# Designing a nanobody against a MerR family regulator

The target is a MerR family transcriptional regulator from Gammaproteobacteria.

Target sequence: MSLLSGVIVENDFSVSFATLCQCCSVSEEQIISMIEYGIIEPLEPHMNVTYWQFSGDCIIRIKTAVRLQQDLGINLAGTALALELLDEIKSLRQQVHSLQRN

Starting nanobody, numbered sequentially along the chain: QVQLQESGGGLVQAGGSLRLSCAASGYIDDDYIMAWYRQAPGKEREFVAAIVDDENMFYADSVKGRFTISRDNAKNTVYLQMNSLKPEDTAVYYCAASDGLIRRRIDYWGQGTQVTVSS

Predicted complex (target, then binder):
Amino acid sequence: MSLLSGVIVENDFSVSFATLCQCCSVSEEQIISMIEYGIIEPLEPHMNVTYWQFSGDCIIRIKTAVRLQQDLGINLAGTALALELLDEIKSLRQQVHSLQRN
Amino acid sequence: QVQLQESGGGLVQAGGSLRLSCAASGYIDDDYIMAWYRQAPGKEREFVAAIVDDENMFYADSVKGRFTISRDNAKNTVYLQMNSLKPEDTAVYYCAASDGLIRRRIDYWGQGTQVTVSS
Repeated sequence: MSLLSGVIVENDFSVSFATLCQCCSVSEEQIISMIEYGIIEPLEPHMNVTYWQFSGDCIIRIKTAVRLQQDLGINLAGTALALELLDEIKSLRQQVHSLQRN
Repeated sequence: QVQLQESGGGLVQAGGSLRLSCAASGYIDDDYIMAWYRQAPGKEREFVAAIVDDENMFYADSVKGRFTISRDNAKNTVYLQMNSLKPEDTAVYYCAASDGLIRRRIDYWGQGTQVTVSS
């Protein structure tokens, strides 16, 4: 058995900066702020901004961030923390589910 | 644990059409992105199409205008309508699911269905 046969394949579907703005109805300034807070990250952040691509799952993450800000009235820092806690909750639930089944 | 099962593959003449189905058994919540990938012999697996939600569907350049991804949430099933098929579309097609909140990871893969397009 080789290590290549066990490697998890990353999601390589990507979208442009402009596509994020359009799909999520957010401004470029909002996207930049979310990057600064670590909510999302371009796939190759060292490249010129005009070439940035994002994983397609960023669409769901951005829409969730917008809902958190609007529905709860929290600022972007609070939104970033909430998303990190949600990520951790999902990870812990997966671990609990795995231990309870097997 | 979620299992994805593809169906609808087969042999078709160039210019023809096929509809692939991917049925999910088990729980997949509304935040999962469903996608199709394909792998031709001797090539790496490549992205074909993704459906993020009912308003946001994305396609590889090579299939735009010919393939349509859709989802029936009541049946927990994703479809790939493939029109104007070309020999270059010959591949094993895989259904995939990833959690949109947990970044850049495919969580589940189907076993694949063969599509062969003859000239």

All structures and outcomes here are computed predictions about the interface, and none comes from a laboratory measurement.

## CDR2 and the patch around target F13

Q: Binder A50, in CDR2, rests against target F13. What does A50->W do?

A: The variant ranks worse, so the starting design remains the parent sequence. Tryptophan keeps the contact with target F13 and also reaches G56 and D57. Its large ring may crowd a space that suits alanine.

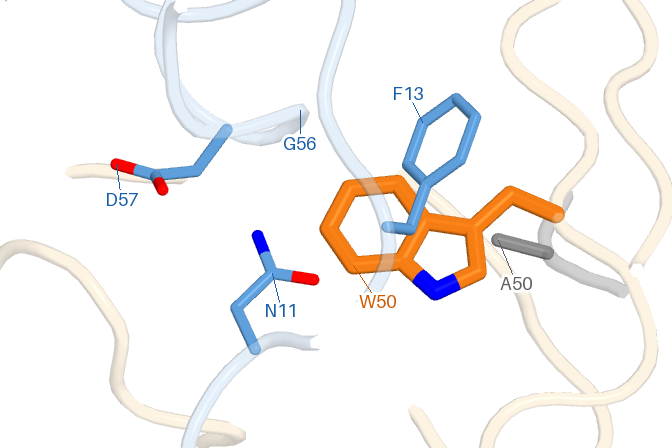
A50->W, with the old side chain in gray, the new one in orange and target N11, F13, G56 and D57 in blue. These views use one predicted model apiece and draw its polar contacts as dashes; the description keeps to bonds found in a majority of the models.

Q: Binder F58, also in CDR2, lies against target F13, V15, T19, C23 and I59. How does F58->H fare?

A: It is predicted to bind more weakly, and F58 stays. Histidine retains only target F13 and I59. A smaller, more polar ring probably covers this mostly hydrophobic patch less well.

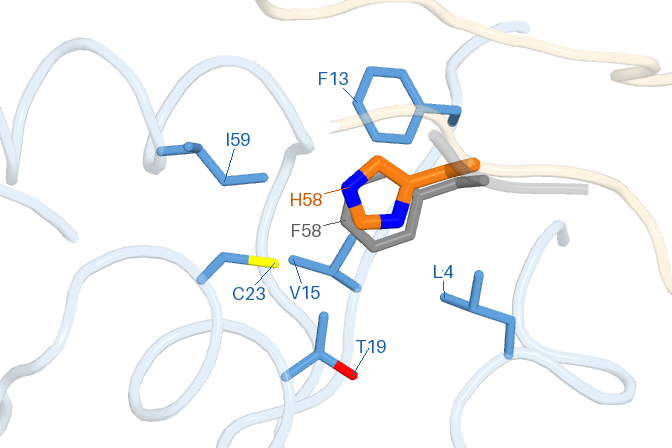
F58->H beside target F13, V15, T19, C23 and I59.

## CDR3 near target N11 and D57

Q: In CDR3, binder I106 touches target N11. What follows from I106->T?

A: The substitution is predicted to boost binding and joins the parent sequence. T106 has no stable target contact. Elsewhere, binder D31 gains a salt bridge to target K90 and binder F47 meets target D12, while binder R104 loses target L43 and D57. The benefit may be indirect, arising from how the loops settle.

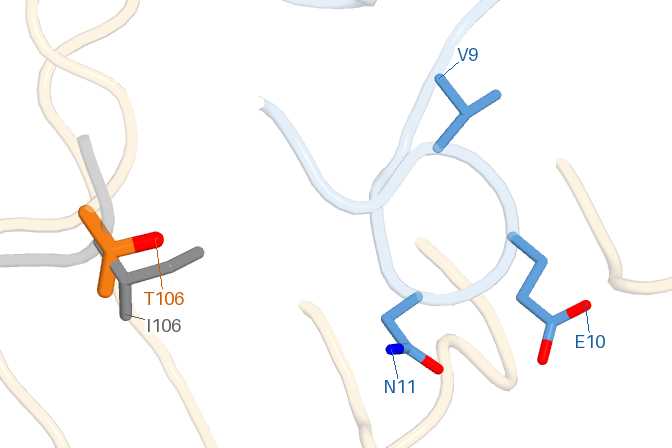
I106->T beside target V9, E10 and N11.

Q: In CDR3, binder G100 grazes target D57, I60 and R61, and binder R104 now has no lasting partner. What about G100->A + R104->E?

A: This variant ranks better, and both substitutions carry forward. A100 sits against target D57 and I60, while E104 stays unengaged. Binder L101 gains target I60 and loses L86. The new methyl group may fill a gap or steady the loop, but its effect cannot be separated from that of the charge reversal.

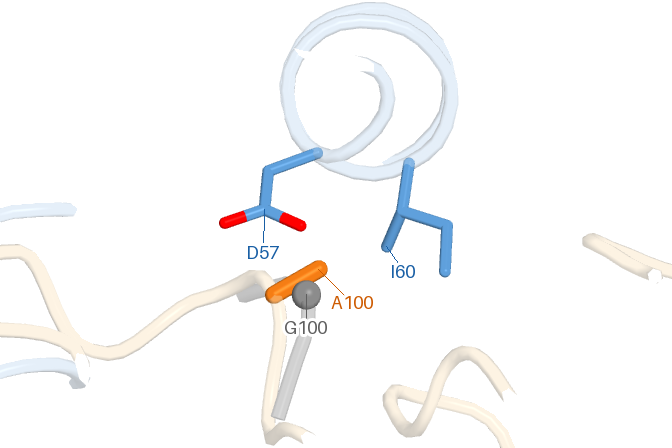
G100->A beside target D57 and I60.

## CDR1 and target K90

Q: Binder D31 forms a salt bridge with target K90. What happens when D31->E lengthens the side chain?

A: The variant is predicted to bind worse, so D31 remains. Glutamate keeps the bridge and adds contact with target I60, so the contacts do not explain the result.

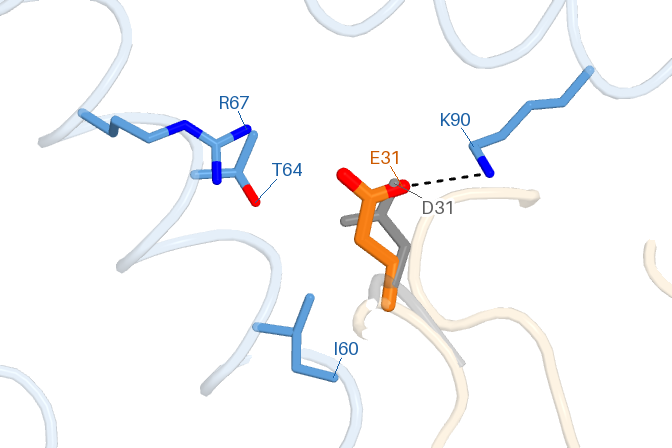
D31->E beside target I60, T64, R67 and K90.

Q: Binder D29 also pairs with target K90. How does D29->W compare?

A: It ranks far worse and is dropped. Tryptophan finds no consistent partner, and binder L101 loses target I60 and K90. Removing an acid from beside the lysine probably costs both charge attraction and some neighbouring packing.

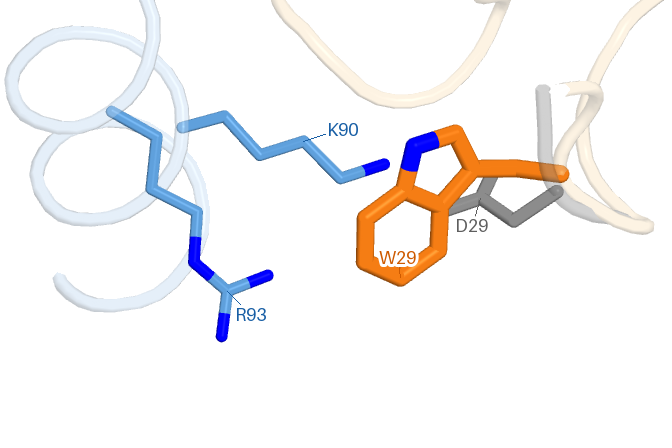
D29->W beside target K90 and R93.

## CDR3 along the target's D57 helix

Q: Binder R105 only brushes target S55 and D57. What is the effect of R105->S?

A: The substitution is predicted to be tolerated, ranking about the same, and the parent sequence keeps R105. Serine makes no stable target contact, which suggests that arginine adds little in this background.

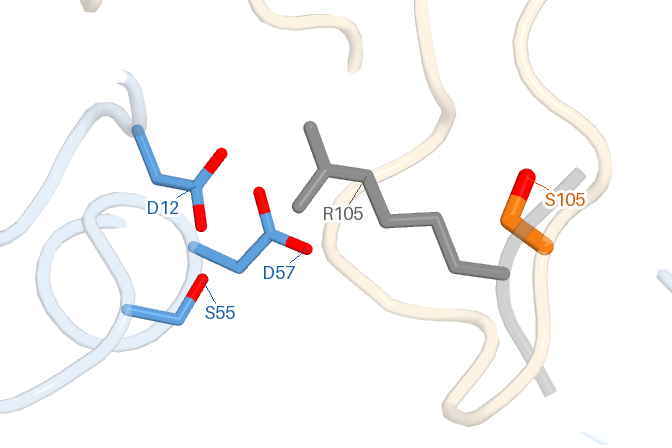
R105->S beside target D12, S55 and D57.

Q: Binder S98 scarcely reaches target D57. What does S98->H change?

A: The variant is predicted to bind more tightly and becomes the parent sequence. H98 lies against target D57 and hydrogen-bonds to it, so histidine seems to offer both the reach and a donor for the carboxylate. Binder Y37 and R103 gain packing with target D12 and D87, respectively, while binder I33 loses target F13 and binder F58 loses target C23.

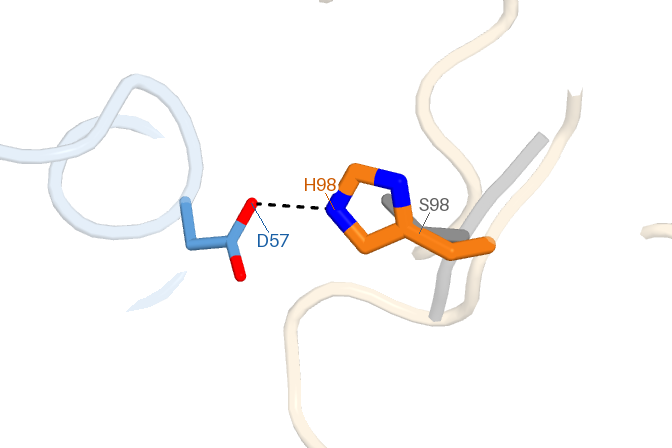
S98->H beside target D57.

Q: Binder L101 contacts target I60, R61, T64 and K90, with a backbone hydrogen bond to R61. How does L101->D fare?

A: It is predicted to be severely damaging, and L101 stays. Aspartate loses those contacts and sits near the like charge of target D87. Although some contacts form elsewhere, binder D29 loses its salt bridge and binder H98 its hydrogen bond. Lost hydrophobic packing and charge repulsion probably both contribute.

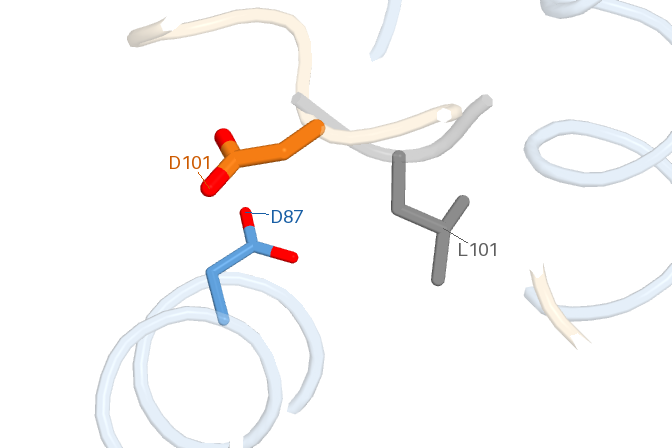
L101->D near target D87, with the old binder overlaid on the new pose.

## Around the binder's three loops

Q: Binder Y32, in CDR1, skims target I60 and Q94, while binder F58 covers target F13, V15, T19 and I59. What comes of Y32->W + F58->Y?

A: The ranking is about the same, and neither substitution is kept. W32 remains peripheral, and Y58 holds the patch except for target T19. Binder Y37 and N56 lose their packing with target D12 and C23, respectively. Tyrosine's similar ring may be an adequate stand-in, although the two substitutions could offset each other.

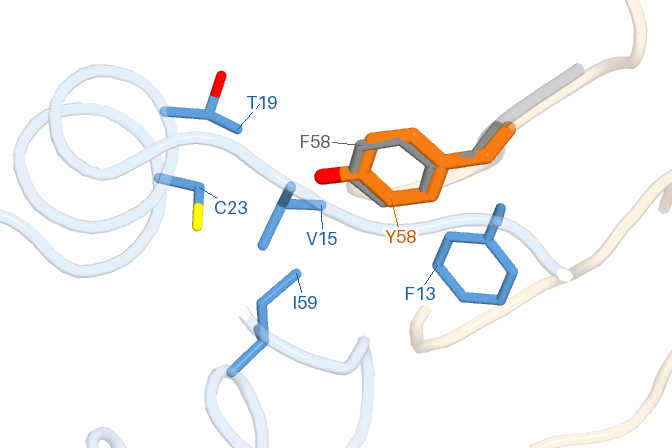
F58->Y beside target F13, V15, T19, C23 and I59.

Q: Binder I102, in CDR3, leans on target K90 and Q94. What does I102->Y do?

A: It is predicted to diminish binding and is set aside. Tyrosine touches target L86 and K90, and despite new contacts elsewhere, binder D29 and D31 both lose their bridges to that lysine. The bulky ring may disturb the charge cluster.

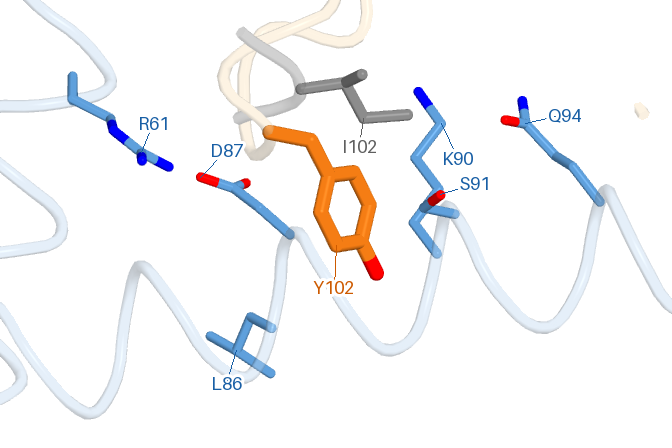
I102->Y beside target L86, D87, K90 and Q94.

Q: In the current parent sequence, binder R105 forms a salt bridge from CDR3 to target D12. How does R105->K compare?

A: Lysine ranks worse, so arginine remains. K105 touches and pairs with target D57 instead, and binder Y37 loses its packing against target D12. Since serine is tolerated in an earlier background, the cost may come from redirecting the charge toward the partner of binder H98, more than from losing arginine.

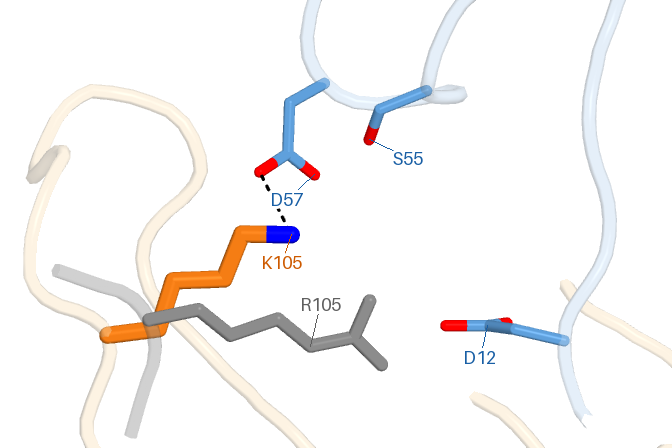
R105->K beside target D12, S55 and D57.

Q: Binder D30, in CDR1, makes only glancing contact with target I60. What follows from D30->A?

A: Predicted binding is essentially unchanged, and D30 stays. Alanine is just as marginal, while binder F47 gains a backbone-to-backbone hydrogen bond with target N11. Unlike its acidic neighbours, D30 has no salt bridge to the target to lose, which may explain the indifference.

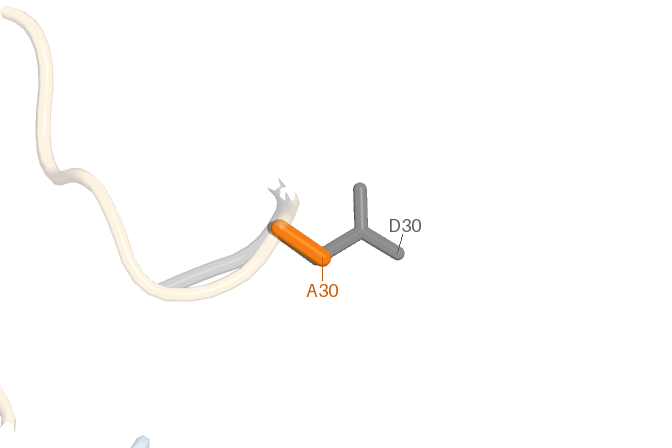
D30->A, with no target residue near enough to be drawn.

## The target's F13 patch and D87 flank

Q: Binder N56, in CDR2, touches target C23. Binder R103, in CDR3, hydrogen-bonds to the backbone of target G38 and rests on D87, close to the like charge of target R61. What about N56->L + R103->K?

A: The pair is predicted to bind far worse and is dropped. L56 still meets target C23, but K103 only grazes target R61, E84 and D87. Binder H98 loses target D57, and binder L101 loses target I60. Lysine may not reproduce arginine's hydrogen-bonding geometry, though either substitution could be responsible.

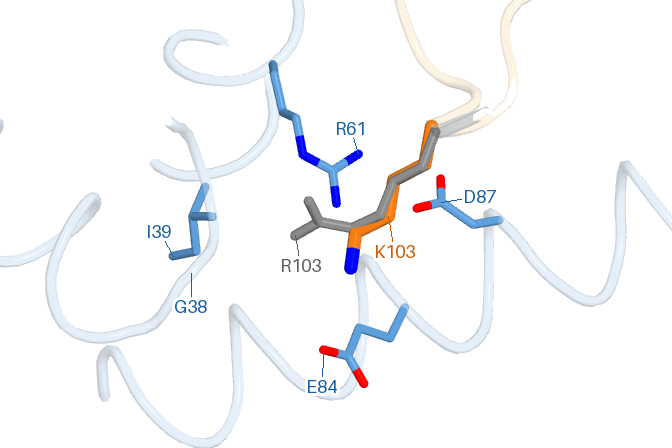
R103->K beside target G38, I39, R61, E84 and D87.

Q: With binder F58 on the target's F13 patch and binder R103 at target G38 and D87, how does F58->W + R103->S fare?

A: It ranks far worse, and the parent sequence stands. The prediction cannot place this binder reliably, so there are no new contacts to interpret. An oversized ring, the missing arginine or both could be the cause.

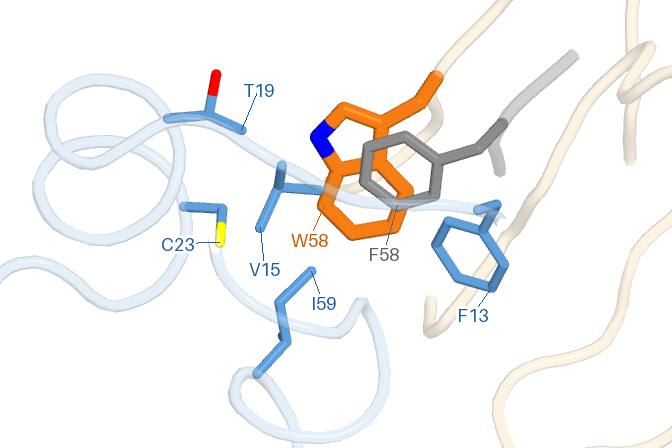
F58->W with target F13, V15, T19, C23 and I59.

Q: Binder D29 bridges to target K90, and binder A50 touches target F13. What is the effect of D29->H + A50->M?

A: The variant is predicted to bind much more weakly and is not kept. The binder adopts a different pose, with H29 unengaged and M50 against target N11 and F13. Losing the acid and enlarging the alanine both echo earlier setbacks, but their shares here are unknown.

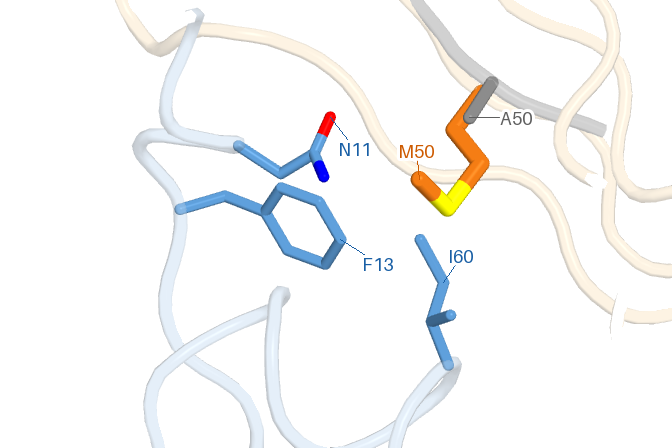
A50->M beside target N11, F13 and I60, with the old binder overlaid on the new pose.

Q: R103->G removes the binder side chain that reaches target G38 and D87 and lies near the positive charge of target R61. What results?

A: This is predicted to diminish binding sharply, so R103 stays. Glycine has no stable contact and the pose shifts. New contacts appear elsewhere, but binder H98 loses target D57 and binder L101 loses target I60. Arginine likely anchors CDR3 despite the nearby like charge, a reading that also fits the variants with lysine and serine here.

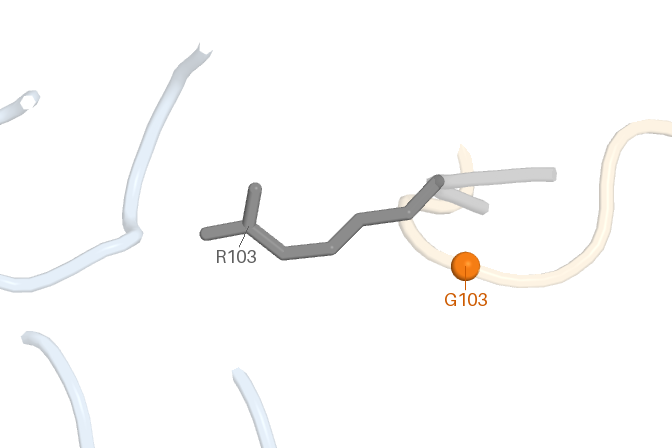
R103->G, with the old binder overlaid on the new pose and no target residue near enough to be drawn.

Q: Binder F58 spans target F13, V15, T19 and I59. How does F58->L, hydrophobic but not aromatic, compare?

A: Leucine ranks far worse and is dropped. It retains only target F13, and the pose moves. Binder D29 and D31 lose their bridges to target K90, while binder I33 trades target D57 for F13. Hydrophobicity alone seems insufficient without the ring's breadth.

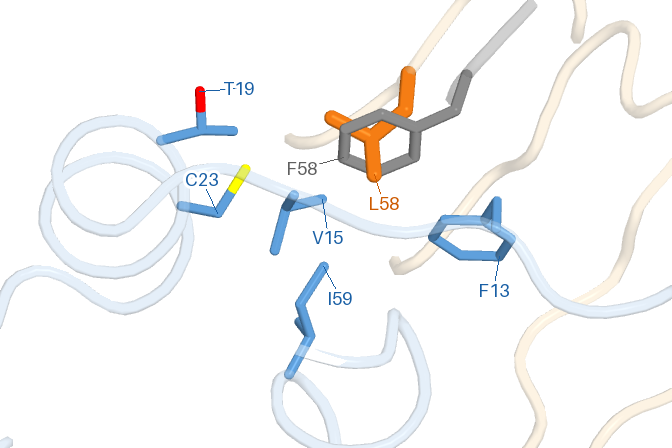
F58->L beside target F13, V15, T19, C23 and I59.

Q: Binder F58 covers that same patch, and binder H98 hydrogen-bonds to target D57. What does F58->Y + H98->Y do?

A: The variant is predicted to bind worse, leaving the parent sequence unchanged. Y58 again misses target T19, and Y98 only brushes target F13 and D57. Binder N56 loses target C23, and binder R103 loses target D87. Because Y58 is tolerated in another pairing, the lost H98 hydrogen bond is the likelier cause, though it is not isolated.

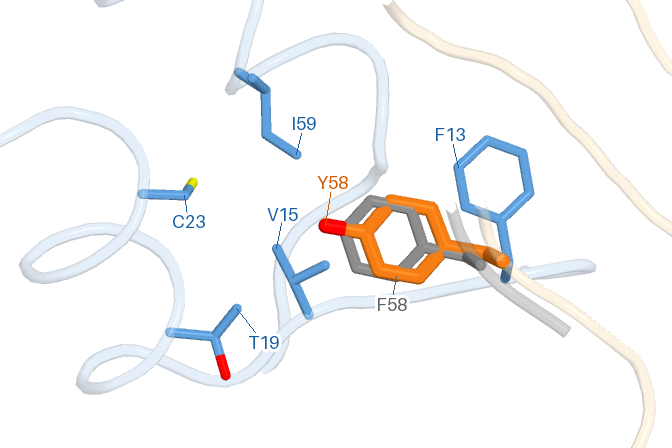
F58->Y with target F13, V15, T19, C23 and I59.

## The whole interface

The best design carries S98->H + G100->A + R104->E + I106->T. It ranks far better than the starting nanobody, and its interface is predicted with confidence.

Final sequence: QVQLQESGGGLVQAGGSLRLSCAASGYIDDDYIMAWYRQAPGKEREFVAAIVDDENMFYADSVKGRFTISRDNAKNTVYLQMNSLKPEDTAVYYCAAHDALIRERTDYWGQGTQVTVSS

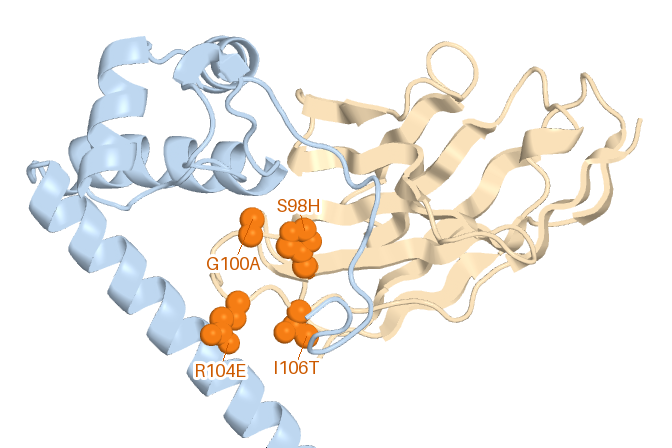
The final complex, with the target in pale blue, the binder in pale orange and the side chains that differ from the start as orange spheres.

On the target's hydrophobic patch of F13, V15 and I59, the predictions favor phenylalanine at binder position 58, with tyrosine a possible substitute, and a small alanine at 50. Along the target helix from D57 to T64, they favor the binder's hydrogen-bonding H98 and hydrophobic L101. Target K90 is best matched by acids, namely binder D29, D31 and the unvaried D99, with I102 alongside. Binder position 103 calls for arginine, which reaches target G38 and D87.

The predictions also favor binder T106 and the combination of A100 and E104, although of these only A100 makes stable target contact. They disfavor bulk at binder positions 50 and 102, histidine or leucine at 58, an acid at 101 and the loss of D29 or R103. Even the charge-preserving D31->E and R105->K are predicted to weaken binding, so side-chain length and shape appear to matter to this target along with charge.